The starting design is a nanobody modelled against a 2Fe-2S iron-sulfur cluster binding domain-containing protein from Alphaproteobacteria. It sits on a surface made mostly of loops, using CDR2, CDR3, one CDR1 residue and part of its framework. All structures and binding effects described here come from calculation, not experiment.

Target sequence: MRREADMTGTSATFQVTIANRGRTIACAADQTILQAAIAAGIAYPFACATGNCATCISKLDDGTVSLLPRTDAALREAQVRAGLTLTCRAQPRSDVTVTWLARVAD

Starting nanobody: QVQLQESGGGLVQAGGSLRLSCAASGSVTHIDQAGWYRQAPGKQREFVAISDPYETDYAGSVKGRFTISRDNAKNTVYLQMNSLEPEDTAVYYCNVLIELVLYWGQGTQVTVSA

Folding the sequences together gives this model.
């Protein structure tokens, strides 16, 4: 009998591909894509990491996500419909491919 | 290339006001977003305010006291800080997002004495 995480509601783990780096990483369904990328040592662009700015704005090239709360300044609904996401608020619902759009100036 | 220079910081008594400026120079085309952040000694940098052409937003701790604004003709972003408290003491940084490139300023010190 298994009473561990998979019997107690532990989130599924998905494969997330960061197209900018050709890296595929594991990301739990209750983890944001940005959190997973930083934990894997990927220099993903971000500033606020809390959904207040647009710096982690990315194309959602494939797959589905659920978005945690964010401001309209960070990501508008029209942008979501156009295939954009905000990786500091995006939790995967499938395997996902993202491409970040911004960079941090040197 | 774009350079940002913050100014307007200084020492002020609690209850006072300051206006920070962030002047963008160089190849400034269109500022998509502008933001203010702050870092107190021993703490992580935290979000203060953000603006784009359609709306603004603020950290809860400053809402109602701070106002972000922009003068696009001067490529300058402002932070009006009213009703200052000692807990607002920090180095304040601006950033701007221009054509998907994020630029940071060097910071300006704000010190609020009791």
């Amino acid at each position: 009998m298994r009473r561990e995480a998979d019997m107690t509601g532990t989130s599924a783990t998905f494969q997330v591909t960061i197209a900018n780096r050709g890296r595929t990483i594991a990301c739990a369904a209750d983890q944001t894509i940005l959190q997973a990328a930083i934990a894997a040592g990927i220099a993903y662009p971000f500033a606020c990491a809390t959904g207040n700015c647009a710096t982690c704005i990315s194309k959602l090239d494939d797959g589905t996500v659920s978005l945690l709360p964010r401001t309209d300044a960070a990501l508008r609904e029209a942008q979501v419909r156009a295939g954009l996401t905000l990786t500091c608020r995006a939790q995967p619902r499938s395997d996902v491919t993202v491409t970040w759009l911004a960079r941090v100036a040197d | 290339q774009v350079q940002l220079q913050e100014s307007g910081g200084g020492l002020v008594q609690a209850g006072g006001s300051l206006r920070l400026s962030c002047a963008a120079s160089g190849s400034v085309t269109h500022i998509d977003q502008a933001g203010w952040y702050r870092q107190a000694p021993g703490k992580q940098r935290e979000f203060v305010a953000i603006s784009d052409p359609y709306e603004t937003d603020y950290a809860g701790s400053v809402k109602g006291r701070f106002t972000i604004s922009r003068d696009n003709a001067k490529n300058t972003v402002y932070l009006q800080m009213n009703s200052l408290e000692p807990e607002d003491t920090a180095v304040y940084y601006c950033n701007v997002l221009i054509e998907l490139v994020l630029y940071w300023g060097q910071g300006t010190q704000v010190t609020v004495s009791a």

Residues are numbered sequentially along each chain, not by an antibody scheme. Within the binder's CDR3, L100 to Y103 run alongside target residues 101 to 105, pairing with them through backbone hydrogen bonds. Framework residues Y37, F47 and W104 cover target A47, C48 and N52. CDR2 faces the stretch from target T71 to R76, where binder D52 forms a salt bridge with R76, while Q33 in CDR1 hydrogen-bonds to the backbone of target A54 and A73. Each mutant is compared with the reference, meaning the best design up to that point.

D57E lengthens an acidic CDR2 side chain that rests against target T71. Predicted binding is essentially unchanged. The glutamate keeps both the charge and the contact, so the extra methylene seems to add nothing, and the reference stands.

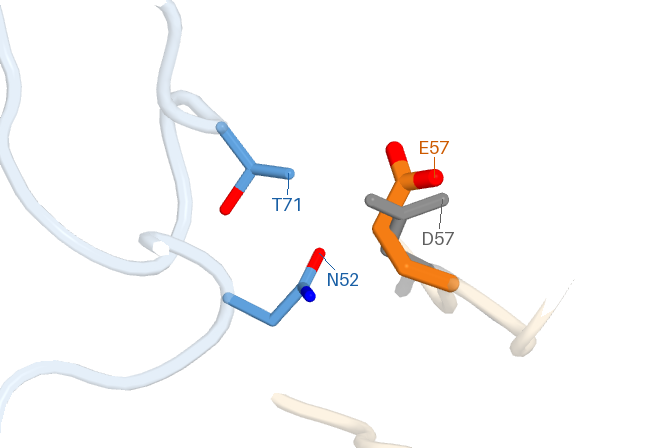
D57E near target N52 and T71, with the old side chain gray, the new one orange and target residues blue. These views use one predicted model apiece and draw its polar contacts as dashes; some don't hold up in repeat predictions, and the text doesn't count them.

V101W puts a large indole in place of a CDR3 valine lying against target R103 and A105. The mutation is predicted to weaken binding greatly, and no reliable complex emerges. Valine favors an extended backbone, so tryptophan may support the paired strand less well or be too bulky here.

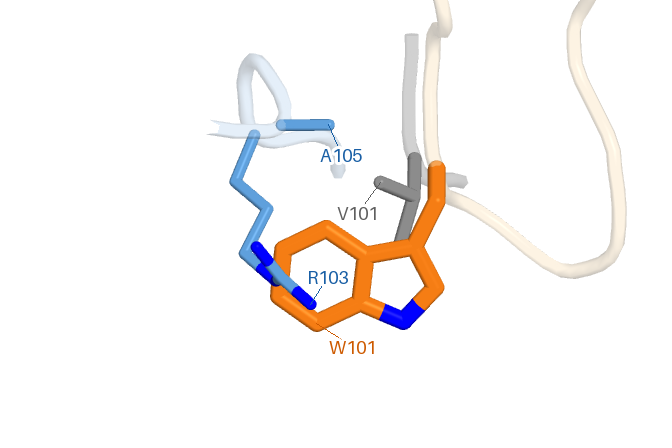
V101W overlaid on the reference pose, with target R103 and A105.

Y103P replaces the CDR3 tyrosine that contacts target A105. The calculation strongly disfavors it and cannot place the binder with confidence. Proline lacks an amide hydrogen and restricts the backbone, which could distort the strand right beside the hydrogen bonds of binder L102.

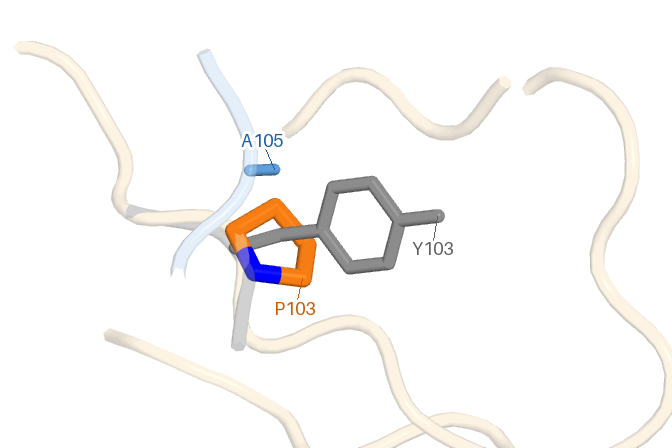
Y103P overlaid on the reference pose, with target A105.

D57G removes the CDR2 side chain that touches target T71. This is expected to enhance affinity, and the mutant becomes the reference. Glycine makes no steady contact with the target, so new packing cannot explain the gain. Since aspartate and glutamate behave alike, shedding the charge or freeing the backbone may be what helps.

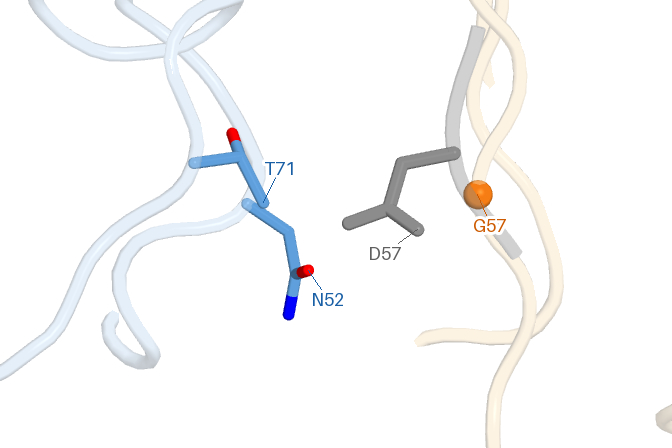
D57G with target N52 and T71.

L102R introduces a charge in CDR3, where leucine lies against target T55 and V104 and its backbone hydrogen-bonds to target R103 and A105. Affinity is expected to fall sharply, and the binding mode becomes uncertain. A long, charged side chain is probably hard to accommodate where leucine offers compact, nonpolar packing.

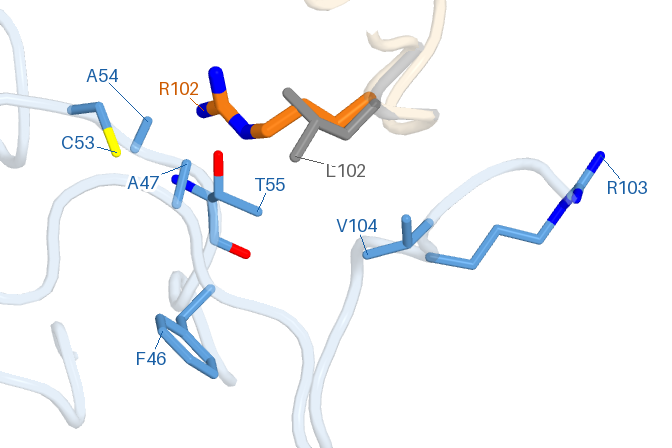
L102R overlaid on the reference pose, among target F46, A47, C53, A54, T55, R103 and V104.

E55V changes a CDR2 glutamate that touches target A73 and hydrogen-bonds to its backbone. The mutation is predicted to weaken binding and is not kept. Valine still reaches A73, but its side chain cannot form a hydrogen bond, a likely source of the loss.

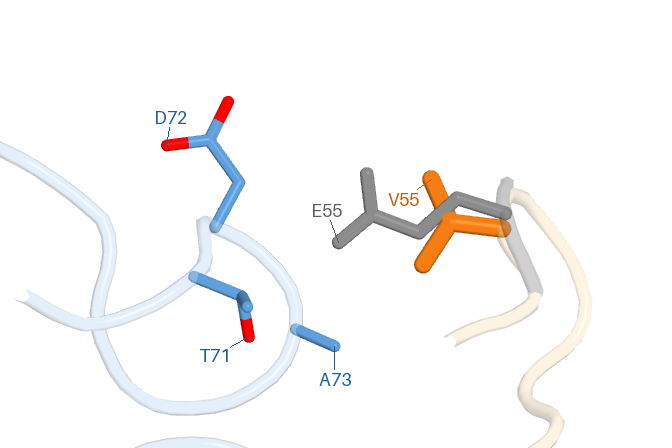
E55V with target T71, D72 and A73.

L102N swaps the leucine next to target T55 and V104 for a neutral, polar residue of similar size. It is heavily disfavored by the calculation, which finds no dependable pose. Taken with arginine, this suggests that the site needs a well-fitting nonpolar side chain, and that avoiding charge is not enough.

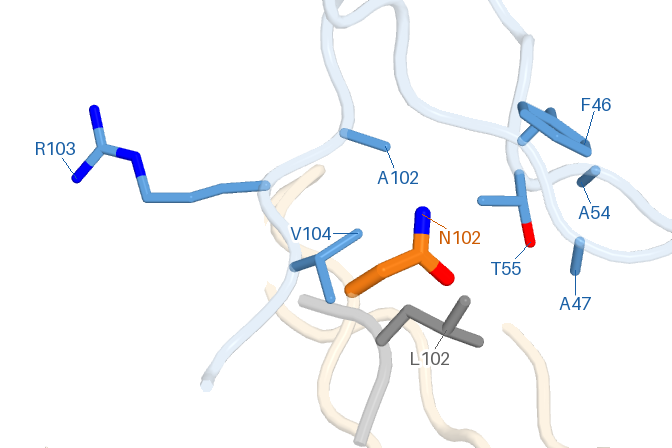
L102N among target F46, A47, A54, T55, A102, R103 and V104.

L97I exchanges a CDR3 leucine, in contact with target A54 in the reference, for its isomer. The expected reduction in affinity is large, with no trustworthy model of the complex. One small contact hardly explains this. Branching closer to the backbone may disturb how the base of CDR3 packs.

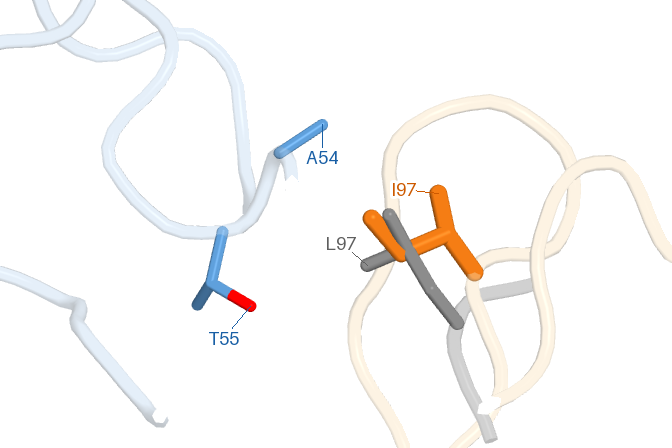
L97I with target A54 and T55.

E55R reverses the charge of the glutamate that hydrogen-bonds to the backbone of target A73. The calculation rates it about level with the reference, which is retained. Arginine touches target T71 and A73 and forms a hydrogen bond to T71. A long polar side chain with a bonding partner appears to matter more than the sign of its charge.

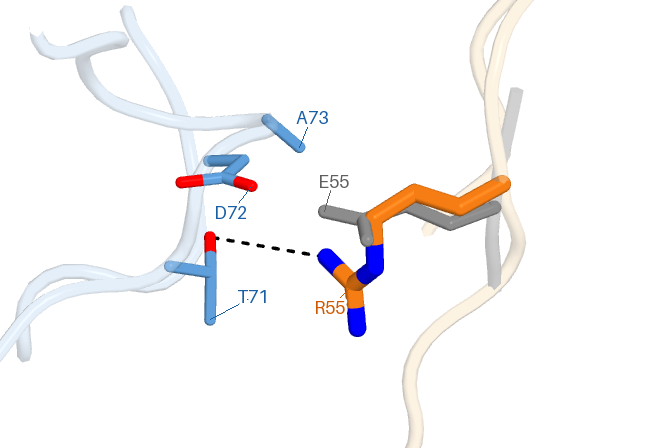
E55R with target T71, D72 and A73.

V101Y places a phenol ring where valine meets target R103 and A105. Much weaker binding is predicted, and the nanobody has no well-defined position. Both aromatics fare alike, consistent with a preference for a small, β-branched residue on this strand.

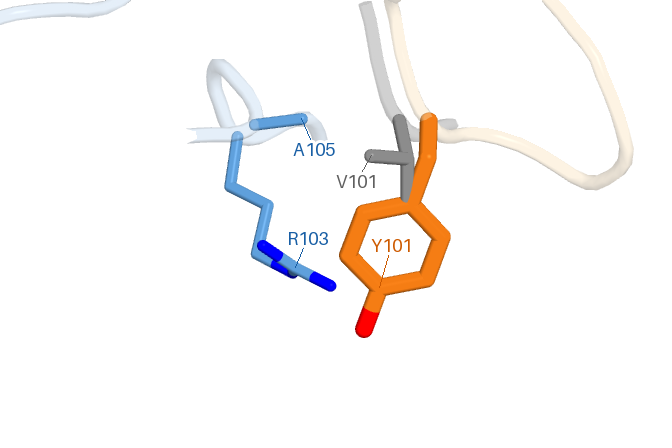
V101Y overlaid on the reference pose, with target R103 and A105.

E55L replaces the glutamate at target A73 with a nonpolar side chain longer than valine. The calculation disfavors the mutant. Leucine touches both target D72 and A73 but makes no hydrogen bond. The two residues that do make one, glutamate and arginine, outperform the two that cannot, so packing alone seems insufficient.

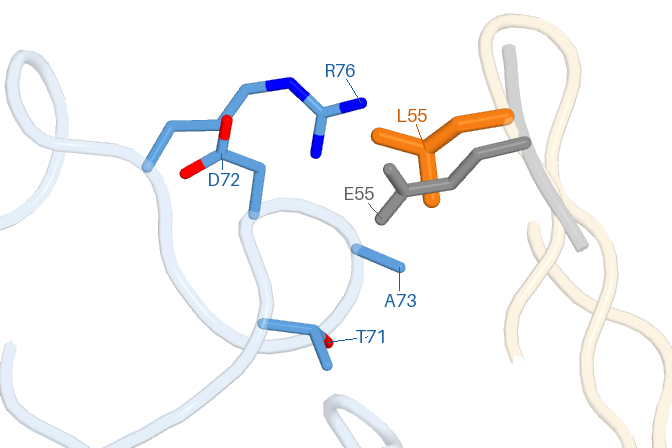
E55L with target T71, D72, A73 and R76.

L100S shrinks a CDR3 leucine that lies against target L101 and A102 and shares a backbone hydrogen bond with target R103. This is expected to reduce affinity severely, leaving the pose unresolved. Serine could in principle keep the backbone bond, which points to lost hydrophobic packing as the cause.

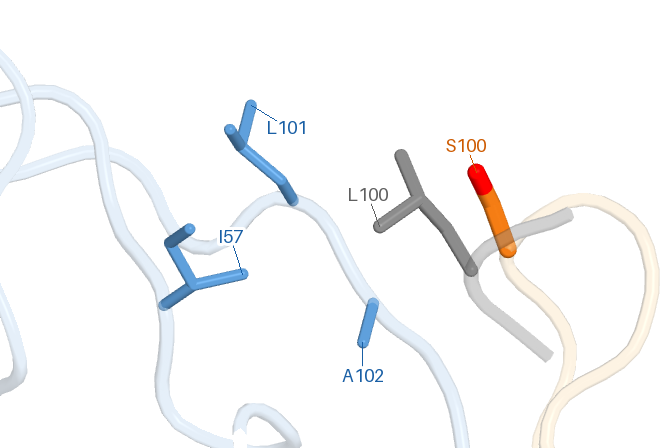
L100S overlaid on the reference pose, with target I57, L101 and A102.

L100D puts a carboxylate in place of the same leucine, beside target L101 and A102. Predicted binding again weakens greatly, without a credible arrangement of the two chains. Like serine, aspartate probably fails to cover this nonpolar patch, and burying its charge would add a further cost.

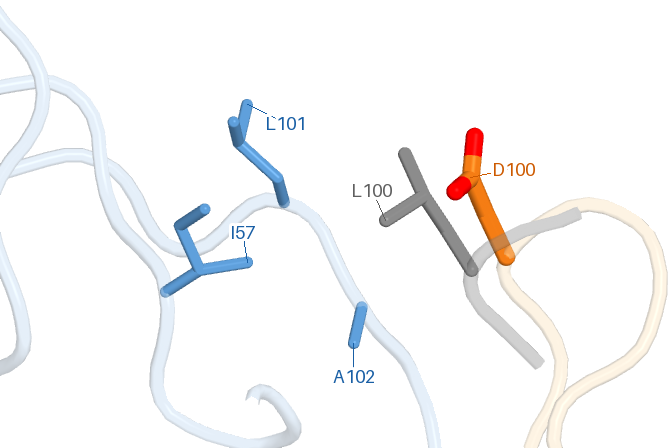
L100D overlaid on the reference pose, with target I57, L101 and A102.

Y54A trims a CDR2 tyrosine that, in the current reference, only grazes target R76. The mutation is favored by the calculation and carried forward alongside D57G. Alanine just brushes target A73, so the contacts do not account for the improvement. Removing a bulky, little-used ring may let the loop settle more comfortably.

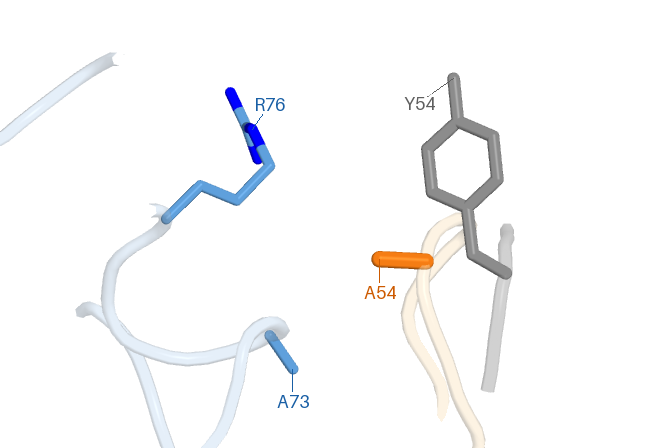
Y54A with target A73 and R76.

L102F offers a larger nonpolar side chain in place of the CDR3 leucine that meets target T55 and V104. The calculation strongly disfavors the mutation and settles on no convincing complex. With charged, polar and aromatic replacements all faring poorly, the site appears to select for leucine's size and shape as well as its hydrophobicity.

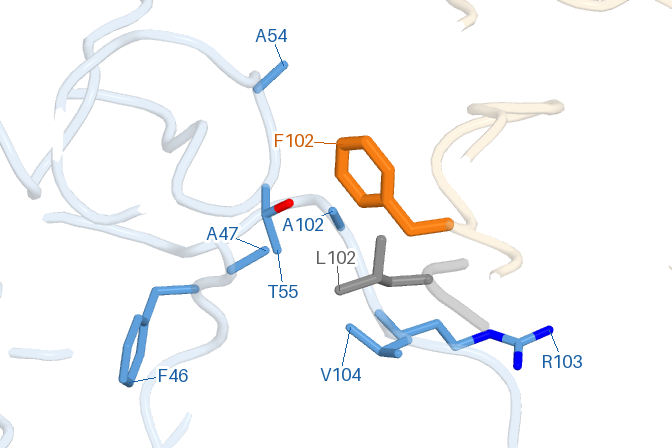
L102F among target F46, A47, A54, T55, A102, R103 and V104.

D52F makes an acidic CDR2 residue aromatic. In this reference the aspartate contacts target A73 but no longer shows its original salt bridge. The mutation is predicted to strengthen binding and is kept. Phenylalanine also rests on A73, whose methyl group plausibly suits a nonpolar neighbor.

Other contacts shift as well. Binder E55 gains a salt bridge with target R76 and loses its close approach to the like-charged target D72, while binder Q33 trades its hydrogen bond to the A73 backbone for one to target T55. The benefit may come from this rearrangement as much as from the ring itself.

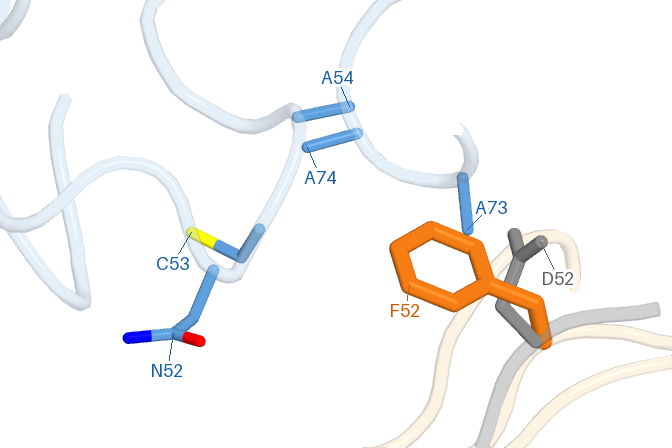
D52F with target N52, C53, A54, A73 and A74.

The best design overall combines D52F, Y54A and D57G, all in CDR2. It is predicted to bind far more strongly than the starting nanobody, and its interface is modelled with confidence.

Final nanobody: QVQLQESGGGLVQAGGSLRLSCAASGSVTHIDQAGWYRQAPGKQREFVAISFPAETGYAGSVKGRFTISRDNAKNTVYLQMNSLEPEDTAVYYCNVLIELVLYWGQGTQVTVSA

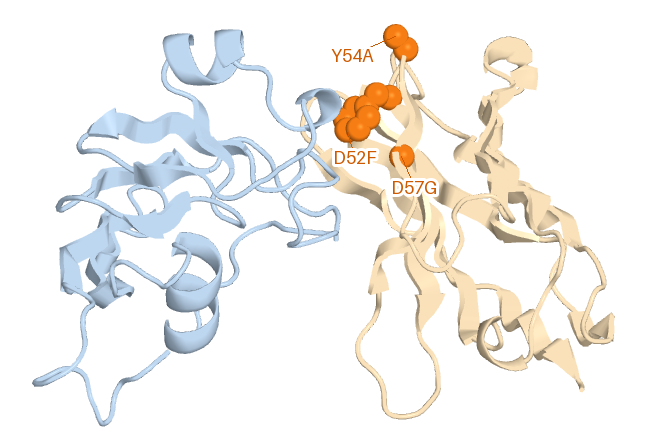
The final complex, with the target pale blue, the binder pale orange and the side chains that differ from the start as orange spheres.

For this target, the predictions favor a CDR3 strand that pairs with the backbone of target R103 and A105 and carries closely fitting aliphatic side chains: binder L100 against target L101 and A102, V101 against R103 and A105, and L102 against T55 and V104. Binder L97 is best left as leucine. The substitutions to avoid are small polar or acidic residues at binder position 100, aromatics at 101, charged, polar or aromatic residues at 102, and proline at 103. Framework Y37, F47 and W104 over target A47, C48 and N52, and Q33 bonded to target A54 and T55, complete the modelled interface, though none was varied.

CDR2 offers more room for change. There the calculation prefers phenylalanine at binder position 52 against target A73, small residues at 54 and 57, and a long polar side chain at 55 that can form a hydrogen bond or salt bridge, in preference to a purely nonpolar one.